# Designing a nanobody against a Sulfolobaceae esterase

Target, an esterase from Sulfolobaceae: MQNLEYVFEDVVRIYDTDAQGIAHYAAYYRFFTNTIEKFFNEKVGIPYPNVNEELWFVMVESHAVYHKPVKLGDRLTVLLSVKLLSKKVIRFDLKILNKGDLTTEGYLIQVAINPKIWKSVEIPKEILDKLSLT

Starting nanobody, numbered sequentially along the chain: EVQLVESGGGLVQPGGSLRLSCTTSTSLSSFDLMGWYRQAPGKQRELVASIITSGNTVYADSMKGRFTISRDNARNTVFLEMNNLTTEDTAVYYCNAVNFFDTTGLDNYWGQGTQVTVSS

Modelled complex:
């Protein structure tokens, strides 16, 4: 029971693949991160992951489950949901469909950091409002 | 038992237009993602367009500017407006509905498909 915040189309590129044209496991984090970047830039209207000089989102945990391989040229539908785990911590959940079939699902957990002092901070209200997390 | 019923397919000349409809047996708003896929003879099924409840859409690159997906929650119907059709658009078009679980996985529902044939 998750509210989807964003859907994005990506394509498996040659630099995502091994010699057999199968997506390398690390490529899936490109699909995840690219979708989050597009969500922030296109729907939310703020930069990601460095929002400003006092606010960065820093990854602290990631997880992926690979159900089916994807290959060079496959067009992927990447689905994103977002939730707040605490006033300082955001979780991004991602699912990847290929030709309508679930291939991969995962999550990224990121902490709001003030990079000038390298300490966790509460996400500012104006940022939470733009993310619709209030 | 969720059912998806497509309609609006048929024979059309190149440059023509069609509007496909997909009516769901349950409330349209109960699905996380609705979409249209197509499969031409001898080819794999491919995404045409998809839409989430908030209205955010995705289109395959070759369909951008020609096809439009939309939803009408009151009629439990998702539409695909197809313009400037070519013979390469000939395929069976399938409606798809998806629900995600809080846990791993999804429920994935497909219609029976509607044939679109573009020929002179």
């Amino acid at each position: 029971m998750q509210n989807l915040e964003y859907v994005f189309e990506d394509v498996v590129r040659i630099y995502d693949t091994d010699a057999q044209g199968i997506a390398h496991y690390a490529a899936y984090y490109r699909f995840f991160t690219n979708t989050i970047e597009k969500f922030f830039n296109e729907k939310v209207g703020i930069p990601y992951p460095n929002v400003n000089e006092e606010l960065w989102f820093v990854m602290v945990e990631s997880h992926a489950v690979y159900h089916k391989p994807v290959k060079l040229g496959d067009r992927l539908t990447v689905l994103l949901s977002v939730k707040l785990l605490s006033k300082k911590v955001i979780r991004f959940d991602l699912k990847i469909l290929n030709k309508g079939d679930l291939t991969t699902e995962g999550y990224l957990i990121q902490v709001a950091i003030n990079p000038k002092i390298w300490k966790s901070v509460e996400i500012p209200k104006e940022i939470l409002d733009k993310l619709s997390l209030t | 038992e969720v059912q998806l019923v497509e309609s609006g397919g048929g024979l059309v000349q190149p440059g023509g237009s069609l509007r496909l409809s997909c009516t769901t047996s349950t409330s349209l708003s109960s699905f996380d993602l609705m979409g249209w896929y197509r499969q031409a003879p001898g080819k794999q099924r491919e995404l045409v367009a998809s839409i989430i409840t908030s209205g955010n859409t995705v289109y395959a690159d070759s369909m951008k500017g020609r096809f439009t997906i939309s939803r009408d929650n009151a009629r439990n119907t998702v539409f695909l407006e197809m313009n400037n059709l070519t013979t390469e658009d000939t395929a069976v078009y399938y409606c798809n509905a998806v629900n995600f679980f809080d846990t791993t996985g999804l429920d994935n529902y497909w219609g029976q498909g509607t044939q679109v044939t573009v020929s002179s």

All structures here are computed, and each gain, loss or preservation of binding is a prediction rather than a measurement.

## CDR3 and its neighbours

The first candidate combines S50E in the binder's CDR2 with F100R in CDR3, and is predicted to impair binding greatly. Originally, S50 grazes target V7 and T77, while F100 rests against target L4, L79 and K95. The variant cannot be placed reliably. Charges may suit these largely nonpolar surroundings poorly, but neither swap is tested alone.

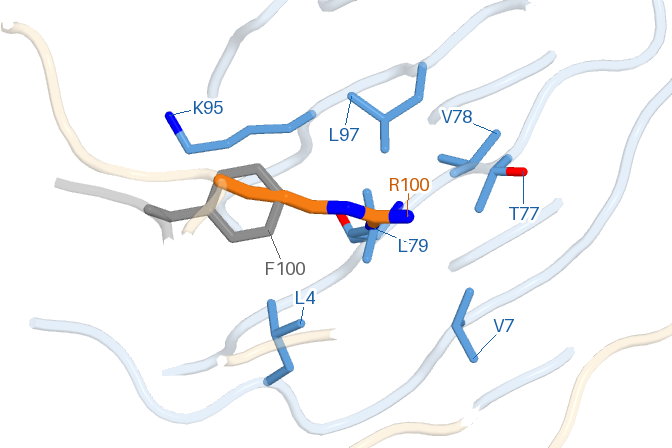
F100R overlaid on the earlier pose near target L4, L79 and K95, with the old side chain gray, the new one orange and target residues blue. Each close-up shows one of several predicted models, with close polar atoms joined by dashes; a bond that most other predictions lack is treated as absent in the text.

With F100W alone, predicted affinity is much higher. Tryptophan keeps phenylalanine's contacts and also reaches target Q2, S81, D93 and L94. Nearby, the backbones of binder F101 and T103 gain hydrogen bonds to target K95, and binder D102 gains a salt bridge to target K83. The benefit may owe as much to this settling of the loop as to the larger ring. This candidate becomes the running best.

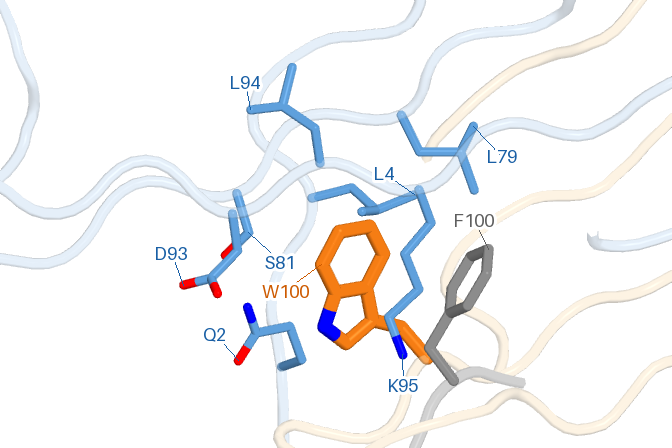
F100W with target Q2, L4, L79, S81, D93, L94 and K95.

Pairing Y59N in CDR2 with G105N in CDR3 makes predicted affinity much lower. Binder position 59 only brushes target E9 either way. The backbone of G105, however, hydrogen-bonds to target K95 and E105, and asparagine loses these bonds. The salt bridge from binder D102 also disappears. This suggests a disturbed CDR3, although the swaps are not separated.

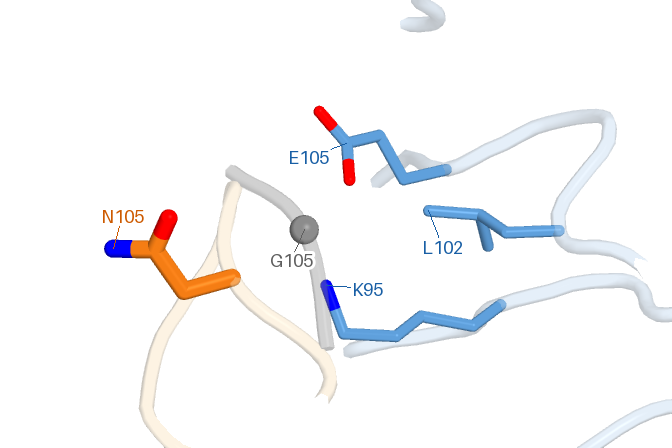
G105N with target K95, L102 and E105.

T104S, in CDR3, is predicted to improve binding. Threonine simply leans on target E105, whereas serine hydrogen-bonds to it, perhaps because the hydroxyl turns more freely without the methyl group. Binder D32 also gains contact with target N3. The running best now carries F100W and T104S.

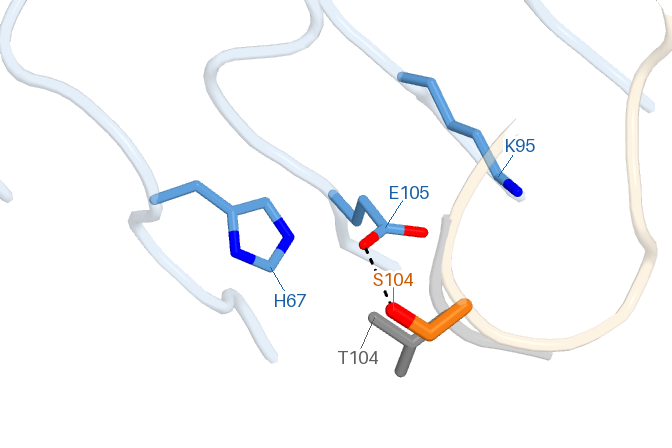
T104S with target H67, K95 and E105.

Next door, T103D leaves predicted affinity about the same. The backbone hydrogen bond to target K95 is lost, and aspartate lies only at the fringe of target K95 and E105. That bond therefore seems dispensable. The swap is not kept.

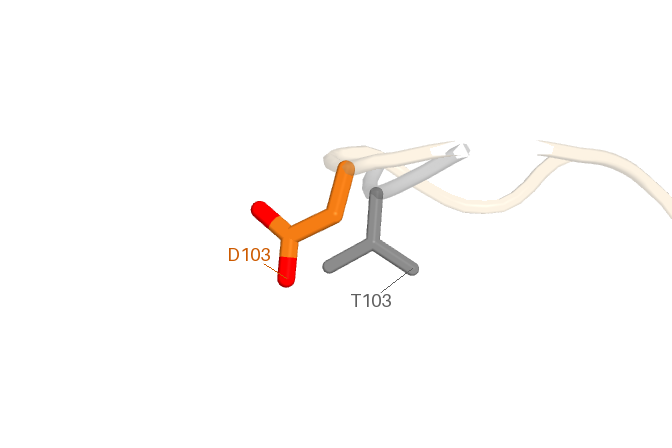
T103D, with no target residue close enough to draw.

Two CDR3 swaps, S104Y and N108D, together are predicted to impair binding severely. In the running best, S104 hydrogen-bonds to target E105, and N108 to the backbone of target G100. No dependable model of the new complex emerges. Tyrosine may be too bulky, and aspartate cannot donate a hydrogen bond as an amide does, but either explanation is tentative.

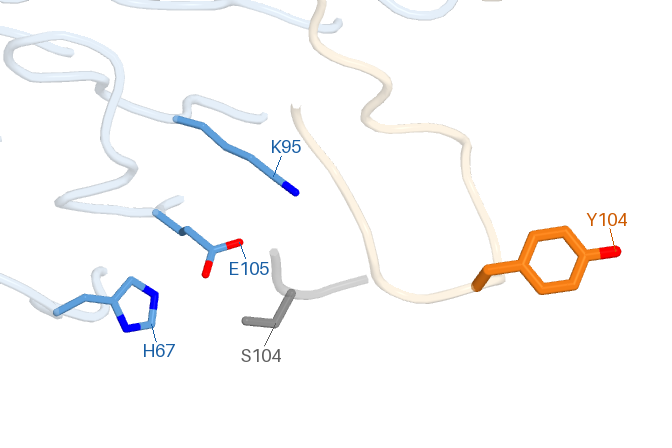
S104Y overlaid on the earlier pose near target H67, K95 and E105.

## CDR1, CDR2 and the target's N-terminal strand

For L33K in CDR1 with Y59W in CDR2, predicted affinity is far lower. Binder L33 makes a hydrophobic contact with target L79, while Y59 hardly meets target E9. The variant's position on the target is uncertain. Placing a charge against leucine is a plausible cost, though the tryptophan could contribute.

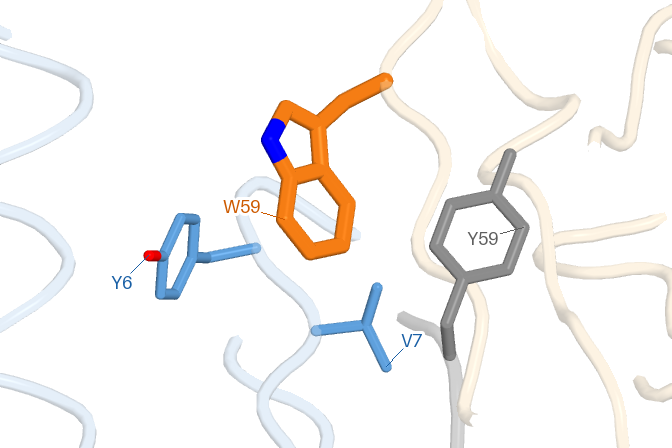
Y59W overlaid on the earlier pose near target Y6 and V7.

Combining D32G in CDR1 with S50R in CDR2 is predicted to weaken binding sharply, again leaving no trustworthy placement. Binder D32 hydrogen-bonds to target N3 and lies against N3 and L4, contacts that glycine has no side chain to reproduce. Arginine may also crowd target V7 and T77, which S50 just reaches. The blame cannot be divided.

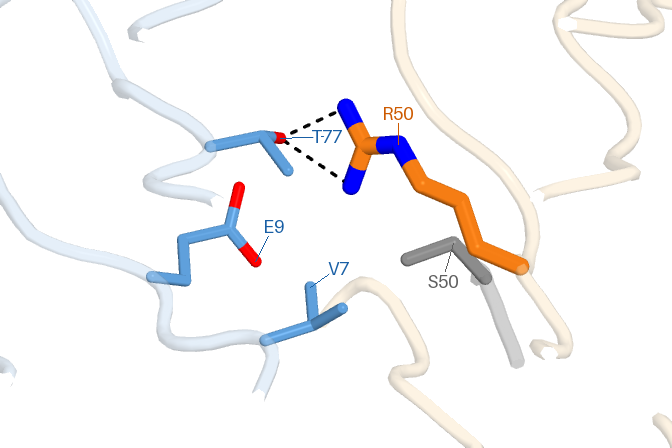
S50R with target V7, E9 and T77.

V58N, in CDR2, is predicted to impair binding. Valine covers target V7, F8 and E9. Asparagine stays against E9 and hydrogen-bonds to the V7 backbone, but gives up F8. Binder L33 and I52 also lose contact with target L79 and Y6, respectively. The new hydrogen bond apparently does not repay the lost hydrophobic packing.

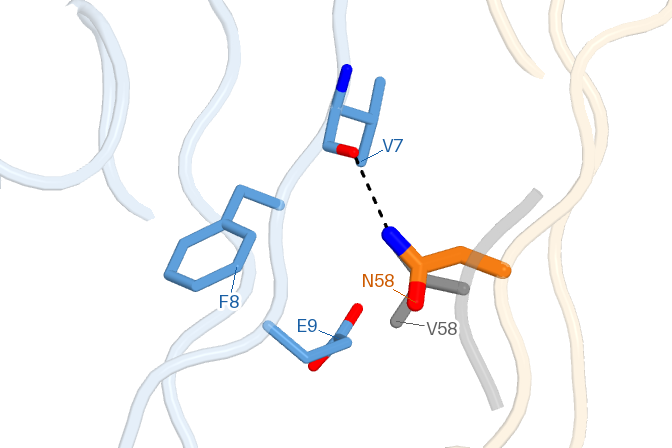
V58N with target V7, F8 and E9.

Predicted affinity falls steeply with S54N in CDR2 plus G105V in CDR3. Binder position 54 trades a hydrogen bond to target K43 for one to the backbone of target E5. Valine loses glycine's backbone bonds to target K95 and E105, and binder D32 and W100 pull away from target N3. The loss at 105 echoes G105N, but again a second swap clouds the cause.

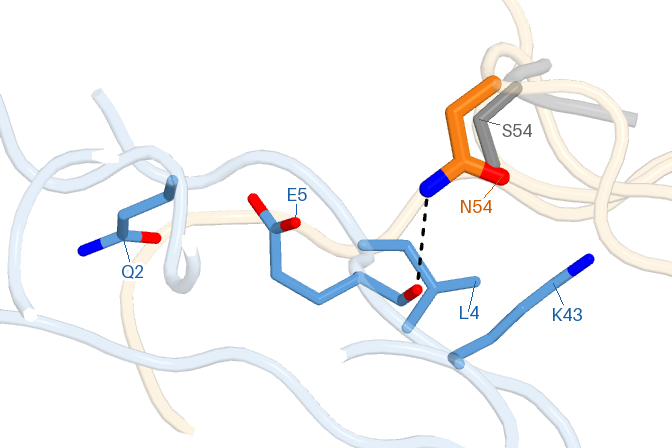
S54N with target Q2, L4, E5 and K43.

Y59I has no appreciable effect on predicted binding. Isoleucine, like tyrosine, makes only glancing contact with target E9, so the aromatic ring seems to add little at this edge. The running best keeps Y59.

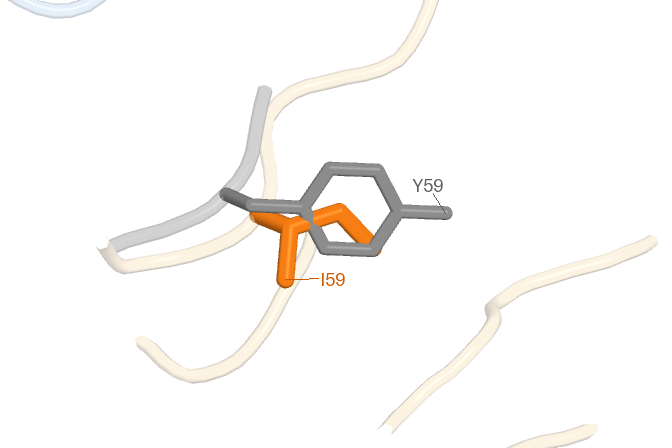
Y59I, with no target residue close enough to draw.

## Side chains and backbone along CDR2 and CDR3

Predicted affinity also holds steady with F101W in CDR3. Both residues hydrogen-bond to target K95 through the backbone, which probably explains the tolerance. Binder D32 loses its contacts with target N3, and binder I52 its contact with target E5, without evident cost. The swap is not carried forward.

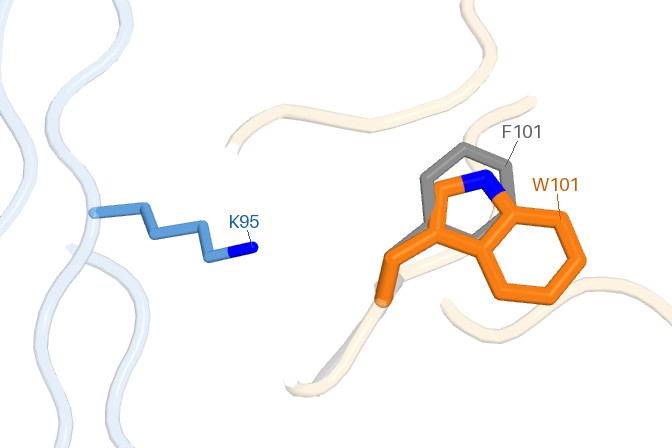
F101W with target K95.

Together, the CDR2 swaps S50V and N56I are predicted to improve binding. Valine sits against target V7, which serine only skims. Isoleucine gives up asparagine's hydrogen bond to the V7 backbone, but retains target Y6 and reaches target K43. Better nonpolar coverage is a likely reason, although neither swap can be credited alone. Both join the running best.

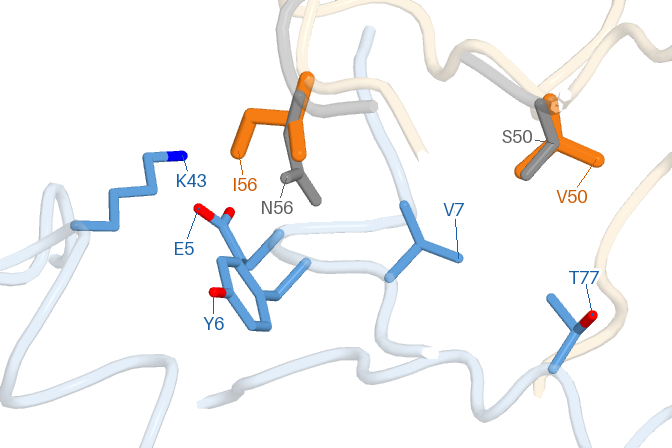
S50V and N56I with target E5, Y6, V7, K43 and T77.

N108I, in CDR3, leaves predicted binding essentially unchanged. The hydrogen bond to the backbone of target G100 gives way to faint contacts with target L97, G100 and L102. Binder L106 gains contact with target K95, which may compensate. The running best retains N108.

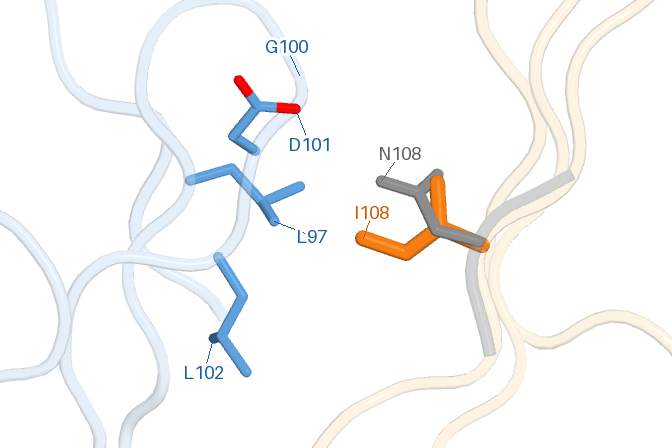
N108I with target L97, G100, D101 and L102.

With F101L, predicted affinity is again about level. Leucine preserves the backbone bond to target K95, and binder L106 gains contact with that lysine. Binder D102 loses its salt bridge and T103 its backbone bond, so neither appears essential here. F101 stays.

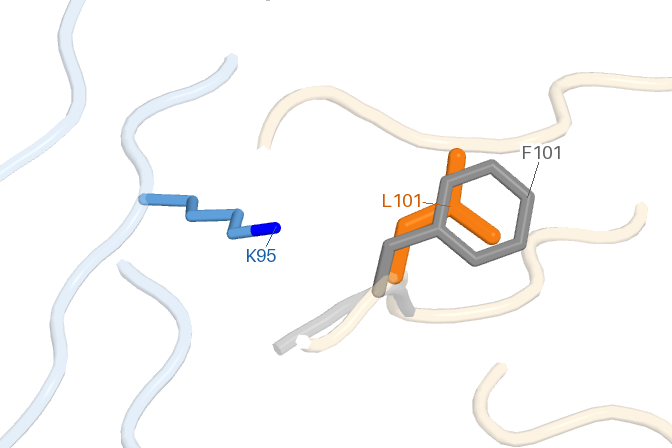
F101L with target K95.

G105Q on its own is predicted to impair binding. Glutamine loses glycine's backbone bonds to target K95 and E105 and scarcely reaches K95. The hydrogen bonds from binder F101 and S104 break too. Asparagine, valine and glutamine all forfeit the bonds at 105, suggesting that the loop needs glycine's small size or flexibility to lie close to the target.

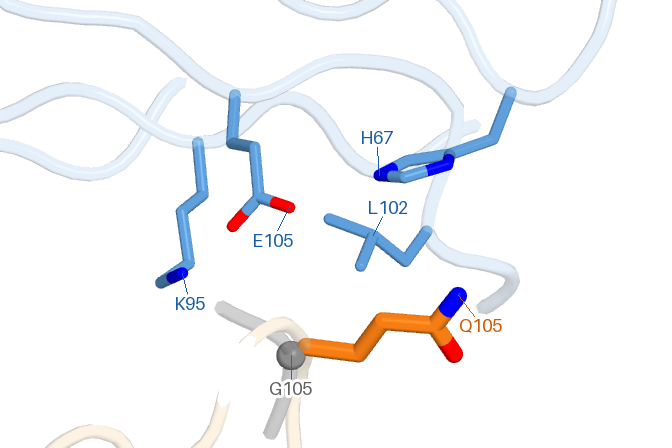
G105Q with target H67, K95, L102 and E105.

## Binder position 100 and the target's sheet

The reversal W100F makes little difference to predicted affinity. Phenylalanine loses target N3 and L94 but still meets L4, L79, S81, D93 and K95. These contacts do not explain why the earlier F100W mattered so much. Possibly the swaps adopted since then reduce the need for the larger ring. W100 is retained.

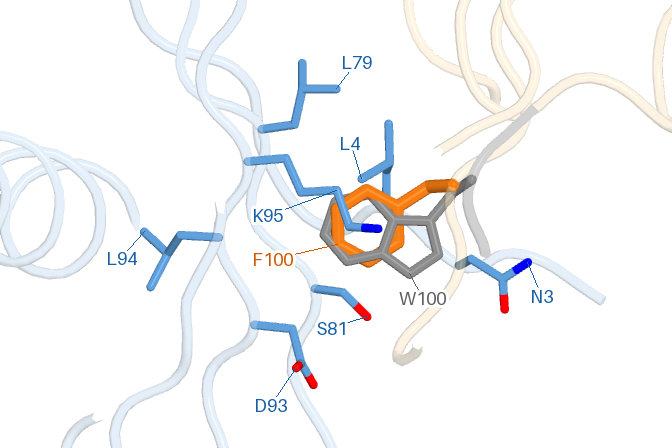
W100F with target N3, L4, L79, S81, D93, L94 and K95.

W100N likewise leaves predicted affinity roughly unchanged. Asparagine abandons tryptophan's broad contact, keeping only a light touch on target K95. Binder D102 loses its salt bridge and S104 its hydrogen bond. However, binder F101 now lies against target L4, L79 and S81, so a neighbouring ring may be standing in for the missing one. The swap is not adopted.

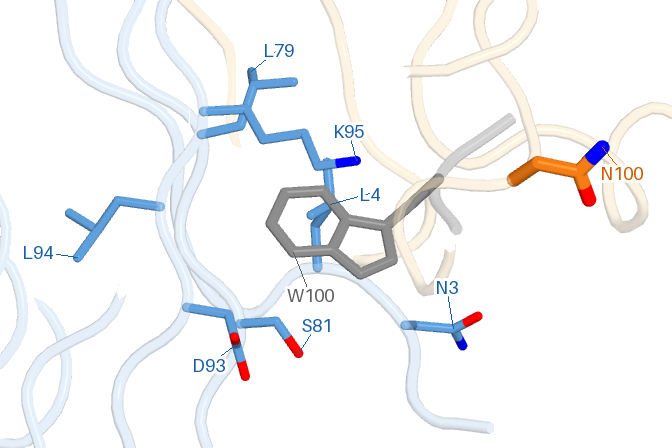
W100N with target N3, L4, L79, S81, D93, L94 and K95.

## What the target wants

The best design overall carries S50V, N56I, F100W and T104S. Its interface is modelled with confidence, and its predicted affinity is much higher than that of the starting nanobody.

Final sequence: EVQLVESGGGLVQPGGSLRLSCTTSTSLSSFDLMGWYRQAPGKQRELVAVIITSGITVYADSMKGRFTISRDNARNTVFLEMNNLTTEDTAVYYCNAVNWFDTSGLDNYWGQGTQVTVSS

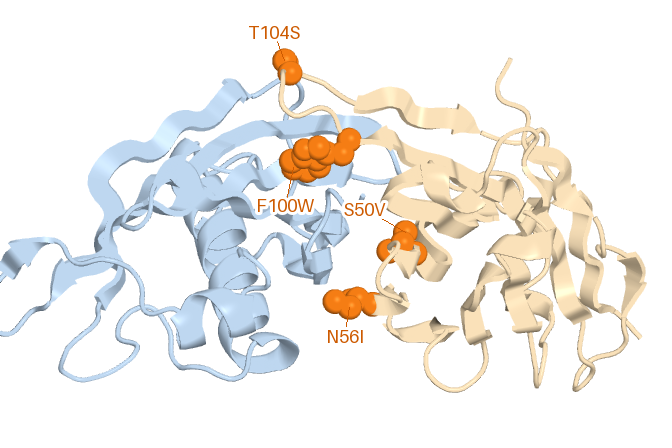
The final complex, with the target pale blue, the binder pale orange and side chains that differ from the start as orange spheres.

The predictions favor an aromatic ring over target L4, L79 and S81. Binder W100 supplies it, although in the improved design phenylalanine serves about as well, apparently even from position 101. They also favor nonpolar side chains along target Y6, V7 and F8: valine at binder position 58, and V50 and I56 as a pair.

Beside target K95 and E105, the predictions favor glycine at binder position 105 for backbone hydrogen bonding and a small hydroxyl-bearing serine at 104. Binder positions 59, 101, 103 and 108 tolerate the single swaps tried. The framework adds contacts whose importance is untested: binder Y37, Q44, R45 and W110 meet the target's K99 to D101 loop, and binder D61 forms a salt bridge with target R75.

The clearest things to avoid are a side chain at binder position 105 and the polar asparagine at 58. Charges at 33, 50, 100 or 108, bulk at 104 and glycine at 32 also warrant caution, though their predicted penalties come only from paired swaps.